The target was CutA, a periplasmic divalent cation tolerance protein from Sphingomonadaceae.

Target sequence: MSEKIALVYTLFGSTEEARRVAMILIEEKLIVCANHLAPVVSQYLWEGELVEDQEHPSLFKTSDSNVAATMARLKELHGYDTPAILSWLADRAEPAFDNWVKAQLQRT

Starting antibody Fv, numbered sequentially along each chain: VH: EVQLVESGGGLVQPGGSLRLSCAASGFTLSKYEMNWVRQAPGKGLEWVSWIFKVIDLTYYADSVKGRFTISRDNAKNSLSLQMNSLRDEDTAVYYCARFRNPPSGKFMDVWGQGTTVTVSS VL: DIQMTQSPSSVSASVGDRVTITCRASQGLYNNLAWYQQKPGKAPKFLIYAAAILASGVPSRFSGSGSGTDFTLTISSLQPEDFATYYCLQPGDNSFTFGGGTKVEIK

Modelled complex:
Amino acid sequence: MSEKIALVYTLFGSTEEARRVAMILIEEKLIVCANHLAPVVSQYLWEGELVEDQEHPSLFKTSDSNVAATMARLKELHGYDTPAILSWLADRAEPAFDNWVKAQLQRT
Amino acid sequence: EVQLVESGGGLVQPGGSLRLSCAASGFTLSKYEMNWVRQAPGKGLEWVSWIFKVIDLTYYADSVKGRFTISRDNAKNSLSLQMNSLRDEDTAVYYCARFRNPPSGKFMDVWGQGTTVTVSS
Amino acid sequence: DIQMTQSPSSVSASVGDRVTITCRASQGLYNNLAWYQQKPGKAPKFLIYAAAILASGVPSRFSGSGSGTDFTLTISSLQPEDFATYYCLQPGDNSFTFGGGTKVEIK
Repeated sequence: MSEKIALVYTLFGSTEEARRVAMILIEEKLIVCANHLAPVVSQYLWEGELVEDQEHPSLFKTSDSNVAATMARLKELHGYDTPAILSWLADRAEPAFDNWVKAQLQRT
Repeated sequence: EVQLVESGGGLVQPGGSLRLSCAASGFTLSKYEMNWVRQAPGKGLEWVSWIFKVIDLTYYADSVKGRFTISRDNAKNSLSLQMNSLRDEDTAVYYCARFRNPPSGKFMDVWGQGTTVTVSS
Repeated sequence: DIQMTQSPSSVSASVGDRVTITCRASQGLYNNLAWYQQKPGKAPKFLIYAAAILASGVPSRFSGSGSGTDFTLTISSLQPEDFATYYCLQPGDNSFTFGGGTKVEIK
């Protein structure tokens, strides 16, 4: 019975940071791959002020059982004081990709 | 009380080397990115180097690239700056500073008192 | 690298005066800019981040504004302890850039 694939989303202050963090997570077998997306403009209110900044989002792919460990490790590695880190499950995955994910995460 | 204390400044000849230290108290250094900033006599502030808290990422101002190395010793709760191939223009007061990167901005909130480096023949 | 132009380089003012200091960036920063105060022989003191948000303990006579390339620090009623040099700071992805500084002197 296949465990579902999870996506984990966060944003970094630079592309170089994102790539370094992704490499560590892959080496530690917490994720199988990363997608580093185009920069975005982030907007929100902070202390009553509109804040805008450019950020560098990344999507990580892993198993549902790895999500908690991946998010904890991301928080440790991340340069931000309070990084946005979110996850969700893929409803379905193409079987060959699903099998590849399992193989990558189950190796010691 | 949160504090940063620099040491290791002094007089050195051009081409020489010097190692600065920055001792942190009142907080855990390994939880923060850290910077070195310098100020030449009568001049403004100039950023020198930036080190991340966990990942092996460091940045340097172009004026010091290849000559200076920032490092930390988390067991000693301290930051270091190794300065090699020193030049007259490296004469300055050197400050260490704690970087903050909340979602709302990027700034240096805690500064040391500085240590003076004089490079002269 | 981003260039920061800070003006004026100095200003003479009296206690009670309104003082305005500007920073201009060579490229857009959104509102990601900080301000620092430095007195002679002392380390810089953190004043403002995100262009307009006061650091803890900073008196309300200090205010900041701006976005994009043009940013302003205002002291609404200058006090004796405000005579100092003020610096803006722009954080980049992999570097930081300070403005050249503005010295606020007693008239």

Every structure and effect on binding here is a prediction model's presumably reasonable guess, and none was measured.

The first mutant changed heavy-chain Phe52 to Lys in CDR-H2 and heavy-chain Arg100 to Lys in CDR-H3. Assessed for binding to the target, it was predicted to bind about as strongly as the starting design, which remained the incumbent, or best design so far. Phe52 had rested against target Glu17, and Lys52 formed a salt bridge with it instead, while Lys100 kept the arginine's bridge to target Asp81. One favorable contact had apparently replaced another at each site.

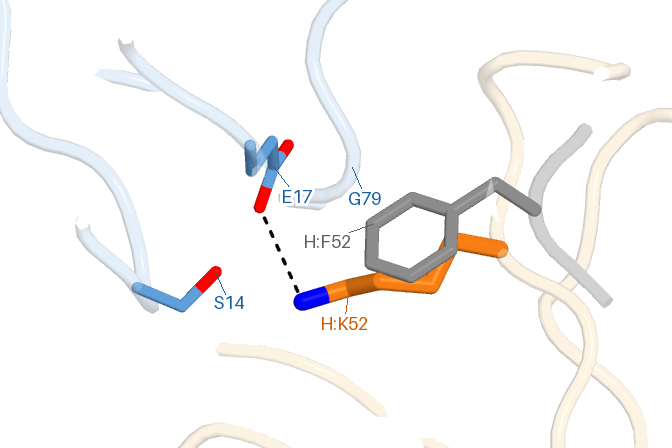
Heavy-chain Phe52 to Lys near target Ser14, Glu17 and Gly79, with the old side chain gray, the new one orange and the target residues blue. Only one of the repeated predictions is pictured each time, with dashes for its possible hydrogen bonds; a bond that most other predictions lack is treated as absent in the text.

In a word, the prediction for heavy-chain Lys53 to Tyr with Leu57 to Tyr, both in CDR-H2, was worse, and by a wide margin. Lys53 had hydrogen-bonded to the backbone of target His78, and Leu57 had lain against target Glu16 and Glu17. The mutant could not be placed reliably on the target, so crowding by either new ring was only a possible explanation.

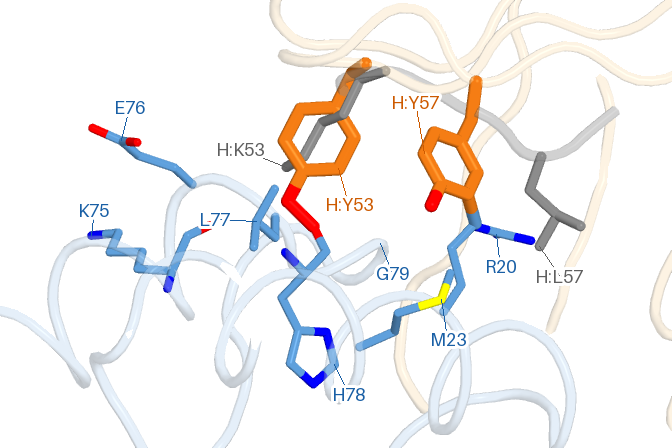
Heavy-chain Lys53 to Tyr and Leu57 to Tyr, with target residues including Arg20, Leu77, His78 and Gly79.

A mutant with heavy-chain Arg100 to Asp and Asn101 to Asp in CDR-H3 was built from the incumbent. It was the weaker predicted binder. Arg100 had paired with target Asp81, while Asn101 had touched target Tyr80 and bonded to Asp81 through its backbone. No dependable bound structure emerged, but putting acids beside a target acid plausibly turned attraction into repulsion.

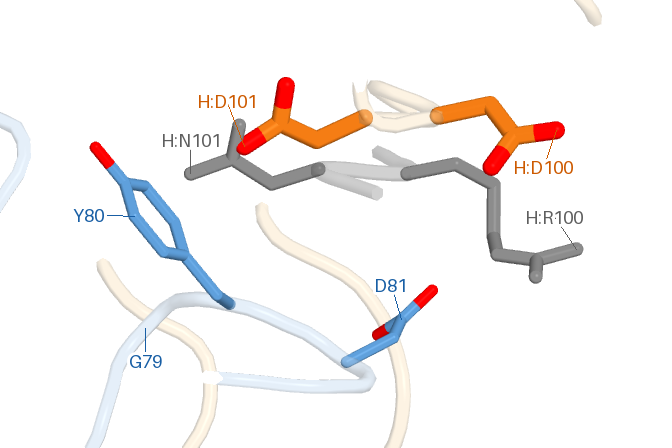
Heavy-chain Arg100 to Asp and Asn101 to Asp, with target Gly79, Tyr80 and Asp81.

Binding was next assessed for light-chain Asp93 to Ser in CDR-L3, and the mutant was expected to bind about as strongly as the incumbent. Serine kept the contact with target Ser14 but gave up the hydrogen bond to target His56, suggesting that this bond contributed little.

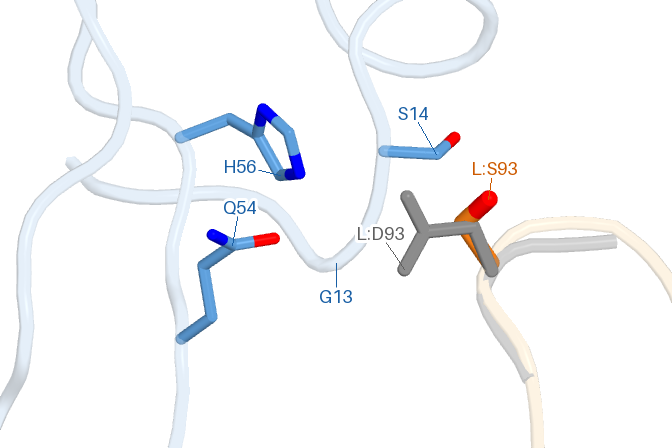
Light-chain Asp93 to Ser, with target Gly13, Ser14, Gln54 and His56.

One word summed up the computed effect of heavy-chain Glu33 to Gln in CDR-H1 with light-chain Ile53 to Trp in CDR-L2: neutral. Glu33 had only grazed target Gly79, whereas glutamine, whose amide can donate a hydrogen bond, bonded to its backbone. Tryptophan lay against target Glu47 and Glu49, as isoleucine had. Losses elsewhere, including the bond from heavy-chain Ser104 to target Trp46, may have offset any gain.

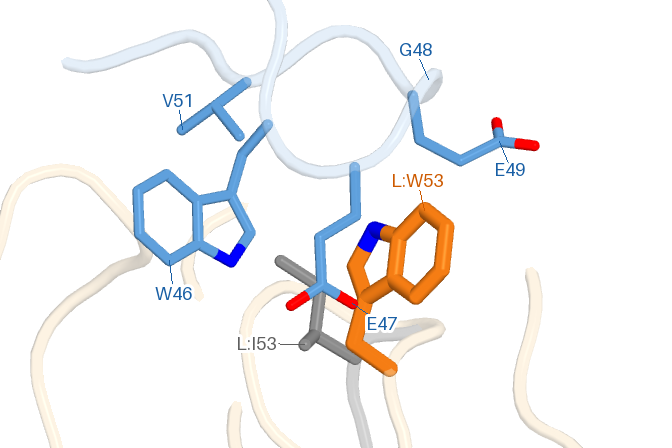
Light-chain Ile53 to Trp, with target Trp46, Glu47, Gly48, Glu49 and Val51.

Heavy-chain Leu57 to Gln and light-chain Asp93 to Thr were then built into the incumbent, giving a far weaker predicted binder. Its position on the target was too uncertain to read contacts from. Since serine had been tolerated at light-chain 93, suspicion fell on the loss of leucine's nonpolar contact with target Glu16 and Glu17, although the branched threonine could not be ruled out.

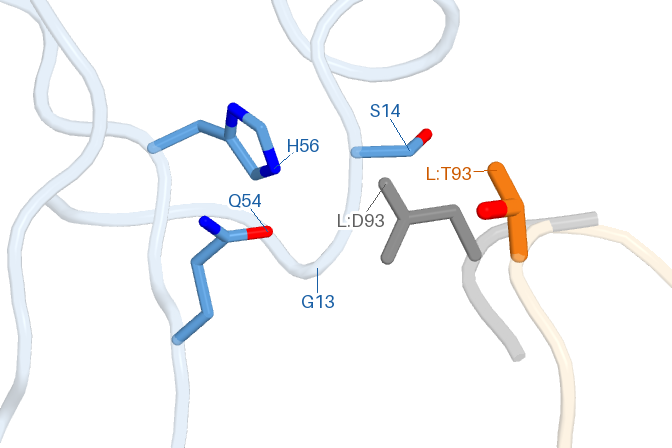
Light-chain Asp93 to Thr, with target Gly13, Ser14, Gln54 and His56.

When heavy-chain Phe52 to Tyr was assessed, its modelled binding was about as strong as the incumbent's. Either ring rested on target Glu17, and the added hydroxyl found no partner on the target. The salt bridge from heavy-chain Lys106 to target Asp53 and the bond from light-chain Asp93 to target His56 disappeared without evident cost.

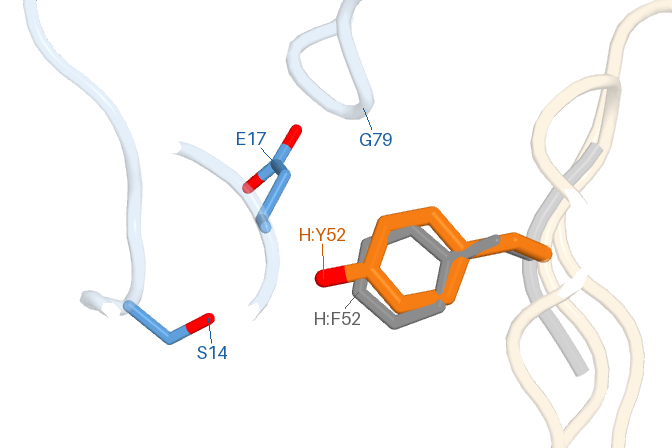
Heavy-chain Phe52 to Tyr, with target Ser14, Glu17 and Gly79.

Put briefly, the prediction for heavy-chain Leu57 to Val with Tyr59 to Leu in CDR-H2 was far worse. Both original residues had pressed against target Glu16, and Tyr59 had also hydrogen-bonded to it. The model settled on no trustworthy arrangement, but the shorter side chains may have failed to reach this helix, and leucine had no hydroxyl to offer.

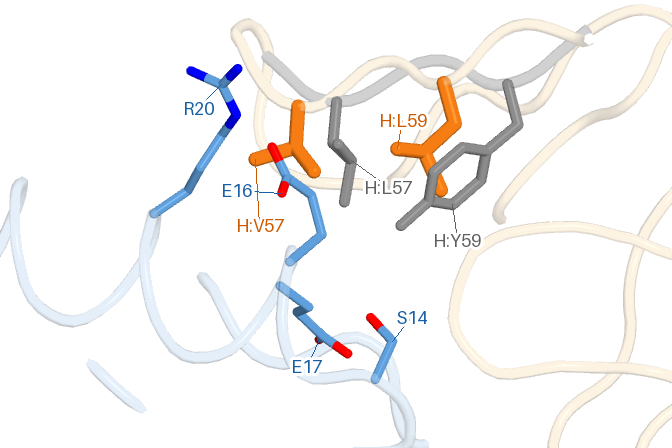
Heavy-chain Leu57 to Val and Tyr59 to Leu, with target Ser14, Glu16, Glu17 and Arg20.

Another mutant built from the incumbent carried heavy-chain Asn101 to Trp and, in CDR-L1, light-chain Tyr30 to Asp. Its predicted binding was neither clearly stronger nor weaker. Trp101 kept the backbone pairing with target Asp81 and spread over target Gly13, Gly79 and Tyr80. Tyr30 had covered target Val41, Glu52, Asp53 and Gln54, whereas Asp30 touched only Asp53, bringing like charges together. A gain and a loss may have cancelled, though neither mutation was tested alone.

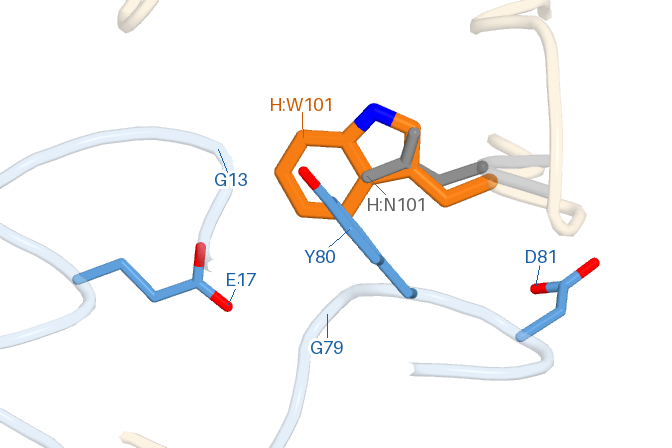
Heavy-chain Asn101 to Trp, with target Gly13, Glu17, Gly79, Tyr80 and Asp81.

Heavy-chain Tyr59 to Asp was assessed by itself, and the mutant was predicted to bind less strongly than the incumbent. Tyrosine had both touched and hydrogen-bonded to target Glu16, while aspartate made no lasting target contact. Heavy-chain Phe52 and Ile55 also lost touch with target Glu17. A short, negative side chain seemed poorly suited to this acidic stretch of helix.

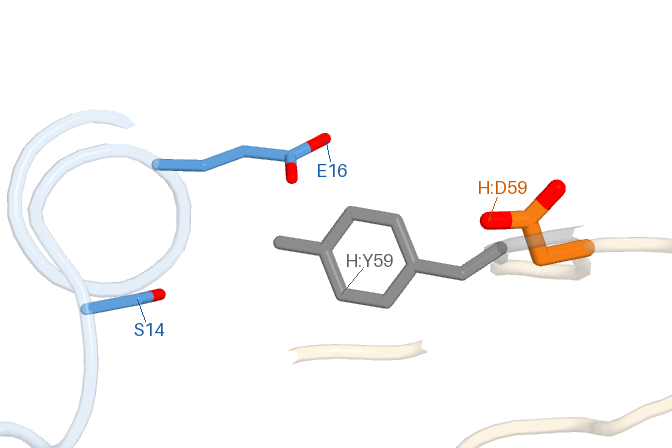
Heavy-chain Tyr59 to Asp, with target Ser14 and Glu16.

For heavy-chain Pro103 to Tyr in CDR-H3, the one-word prediction was better, and this mutant became the incumbent. Proline had engaged only target Tyr44, through packing and a backbone hydrogen bond. Tyrosine settled against target Tyr44, Trp46, Tyr80 and Ala84. Beside it, heavy-chain Pro102 gained contact with Trp46 and a backbone bond to target Thr82, and heavy-chain Ser104 switched its hydrogen bond from Trp46 to Tyr44. Covering this largely aromatic patch with a ring probably outweighed the losses, which included the bridge from heavy-chain Lys106 to target Asp53.

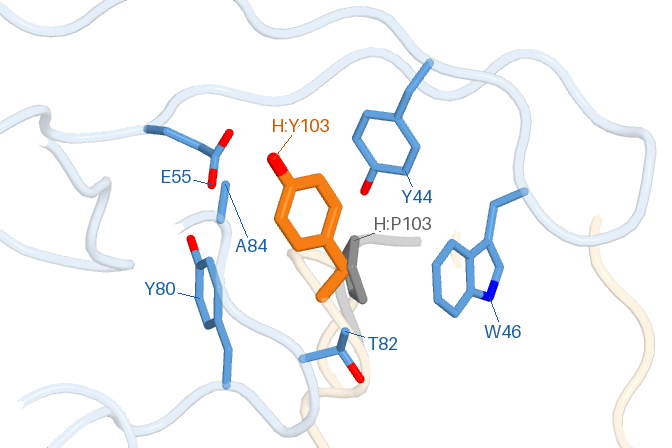
Heavy-chain Pro103 to Tyr, with target residues including Tyr44, Trp46, Tyr80 and Ala84.

Heavy-chain Asn101 to Val and Gly105 to Pro, both in CDR-H3, were built onto that incumbent. The mutant was the stronger predicted binder, and both mutations were carried forward. Valine preserved the contact with target Tyr80 and the backbone pairing with target Asp81, while proline, like glycine, only brushed the target. Elsewhere, heavy-chain Ser104 reached Tyr80 and light-chain Asn32 gained a hydrogen bond to target Asp53. Valine and proline both restrict backbone motion, so they may have steadied the loop, but their separate contributions were unknown.

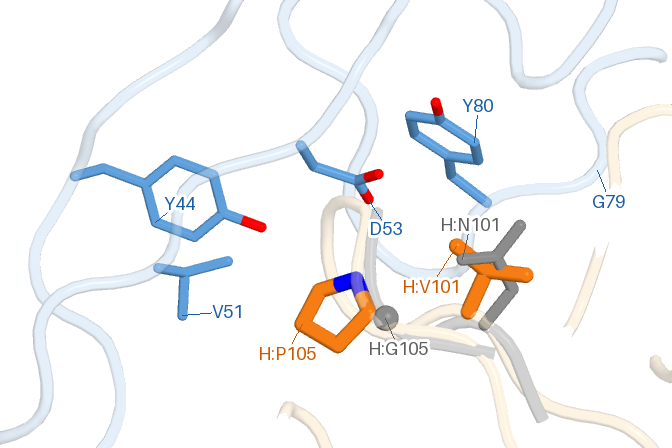
Heavy-chain Asn101 to Val and Gly105 to Pro, with target Tyr44, Val51, Asp53, Gly79 and Tyr80.

Binding was then assessed for light-chain Asn31 to Thr with Asn32 to Arg in CDR-L1. The mutant was predicted to bind more strongly than the incumbent and replaced it. Thr31 retained the bonds to the backbone of target Glu52 but lost the one to target Leu50. Arg32 turned a hydrogen bond with target Asp53 into a salt bridge, and light-chain Ala52 gained contact with target Glu49. A positive charge against this acidic strand was a plausible reason, although no mutant isolated it.

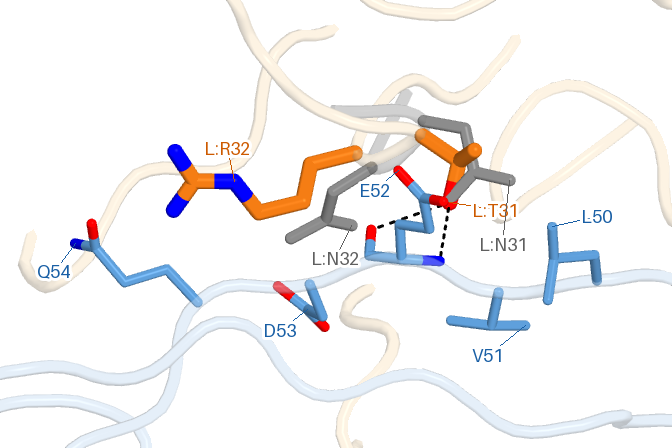
Light-chain Asn31 to Thr and Asn32 to Arg, with the target strand from Leu50 to Gln54.

Summed up in a word, heavy-chain Lys106 to Tyr in CDR-H3 was predicted to be worse. In this incumbent, the lysine had hydrogen-bonded to the backbone of target Gly13, whereas tyrosine found no stable partner. The bond from heavy-chain Tyr59 to target Ser14 also vanished. Lysine's flexible reach, and perhaps its charge, appeared to suit the site better than a ring.

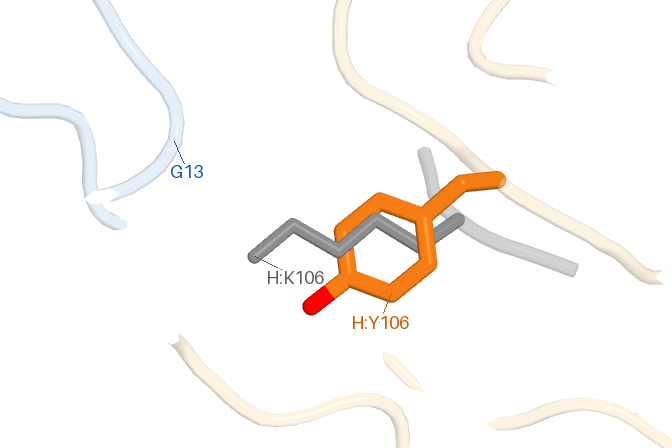
Heavy-chain Lys106 to Tyr, with target Gly13.

Heavy-chain Phe52 to Lys, this time alone, was built from the incumbent. Its modelled binding was neither appreciably stronger nor weaker, so phenylalanine stayed. Lysine kept the packing against target Glu17 and added a salt bridge to it. The cost of stripping water from the charges may have absorbed the benefit. The bond from heavy-chain Tyr59 to target Ser14 was lost here too, so its loss alone was unlikely to explain the previous mutant's decline.

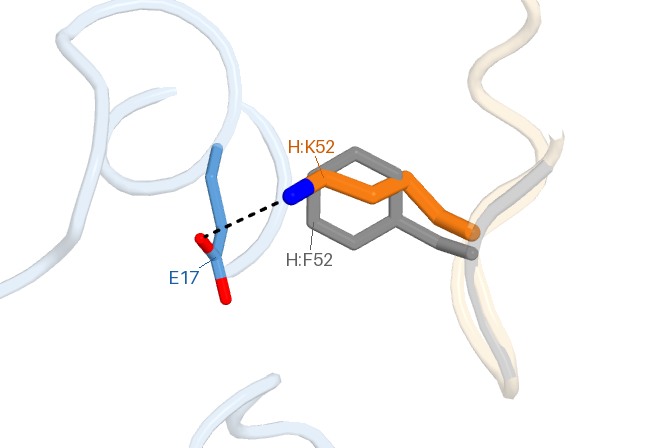
Heavy-chain Phe52 to Lys, with target Glu17.

The best design overall carried heavy-chain Asn101 to Val, Pro103 to Tyr and Gly105 to Pro, together with light-chain Asn31 to Thr and Asn32 to Arg. It ranked far above the start in predicted binding, and its interface was modelled with confidence.

Its sequence: VH: EVQLVESGGGLVQPGGSLRLSCAASGFTLSKYEMNWVRQAPGKGLEWVSWIFKVIDLTYYADSVKGRFTISRDNAKNSLSLQMNSLRDEDTAVYYCARFRVPYSPKFMDVWGQGTTVTVSS VL: DIQMTQSPSSVSASVGDRVTITCRASQGLYTRLAWYQQKPGKAPKFLIYAAAILASGVPSRFSGSGSGTDFTLTISSLQPEDFATYYCLQPGDNSFTFGGGTKVEIK

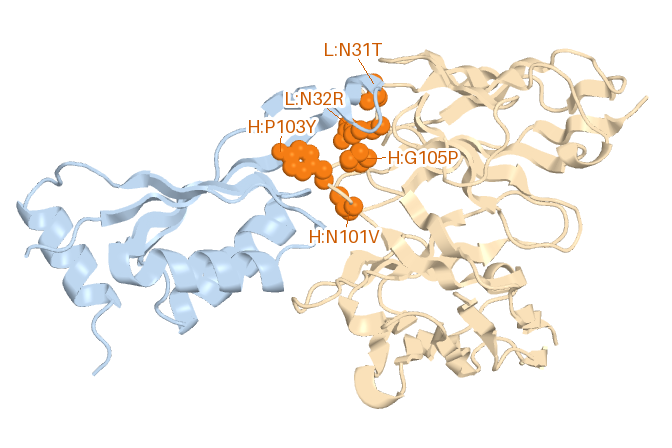
The whole final complex, with the target pale blue, the binder pale orange and the side chains that differ from the start as orange spheres.

Against this target, the predictions favored an aromatic side chain at heavy-chain 103, lying against target Tyr44, Trp46 and Ala84; tyrosine there was the only improvement traced to a single mutation. Around it, they favored a presumably stiffer loop, with heavy-chain Val101 and Pro105 taken together and backbone bonds to target Asp81 and Thr82. Target acids were well met by Arg or Lys at heavy-chain 100, facing Asp81, and by light-chain Arg32, accompanied by Thr31, facing Asp53. Lysine was preferred to tyrosine at heavy-chain 106.

The predictions also favored preserving the CDR-H2 surface against the target's helices: heavy-chain Tyr59 for its ring and hydroxyl, and probably the nonpolar Leu57, since every mutant that replaced it fared far worse, though always alongside another mutation. Heavy-chain Ile55 and light-chain Tyr30 made broad contacts, but neither was tested alone. Heavy-chain 52 and light-chain 93 tolerated some substitution without gain, so an extra salt bridge or hydrogen bond was no guarantee of improvement. The changes to avoid were an acid at heavy-chain 59, paired acids at heavy-chain 100 and 101, and smaller side chains where the binder met target Glu16.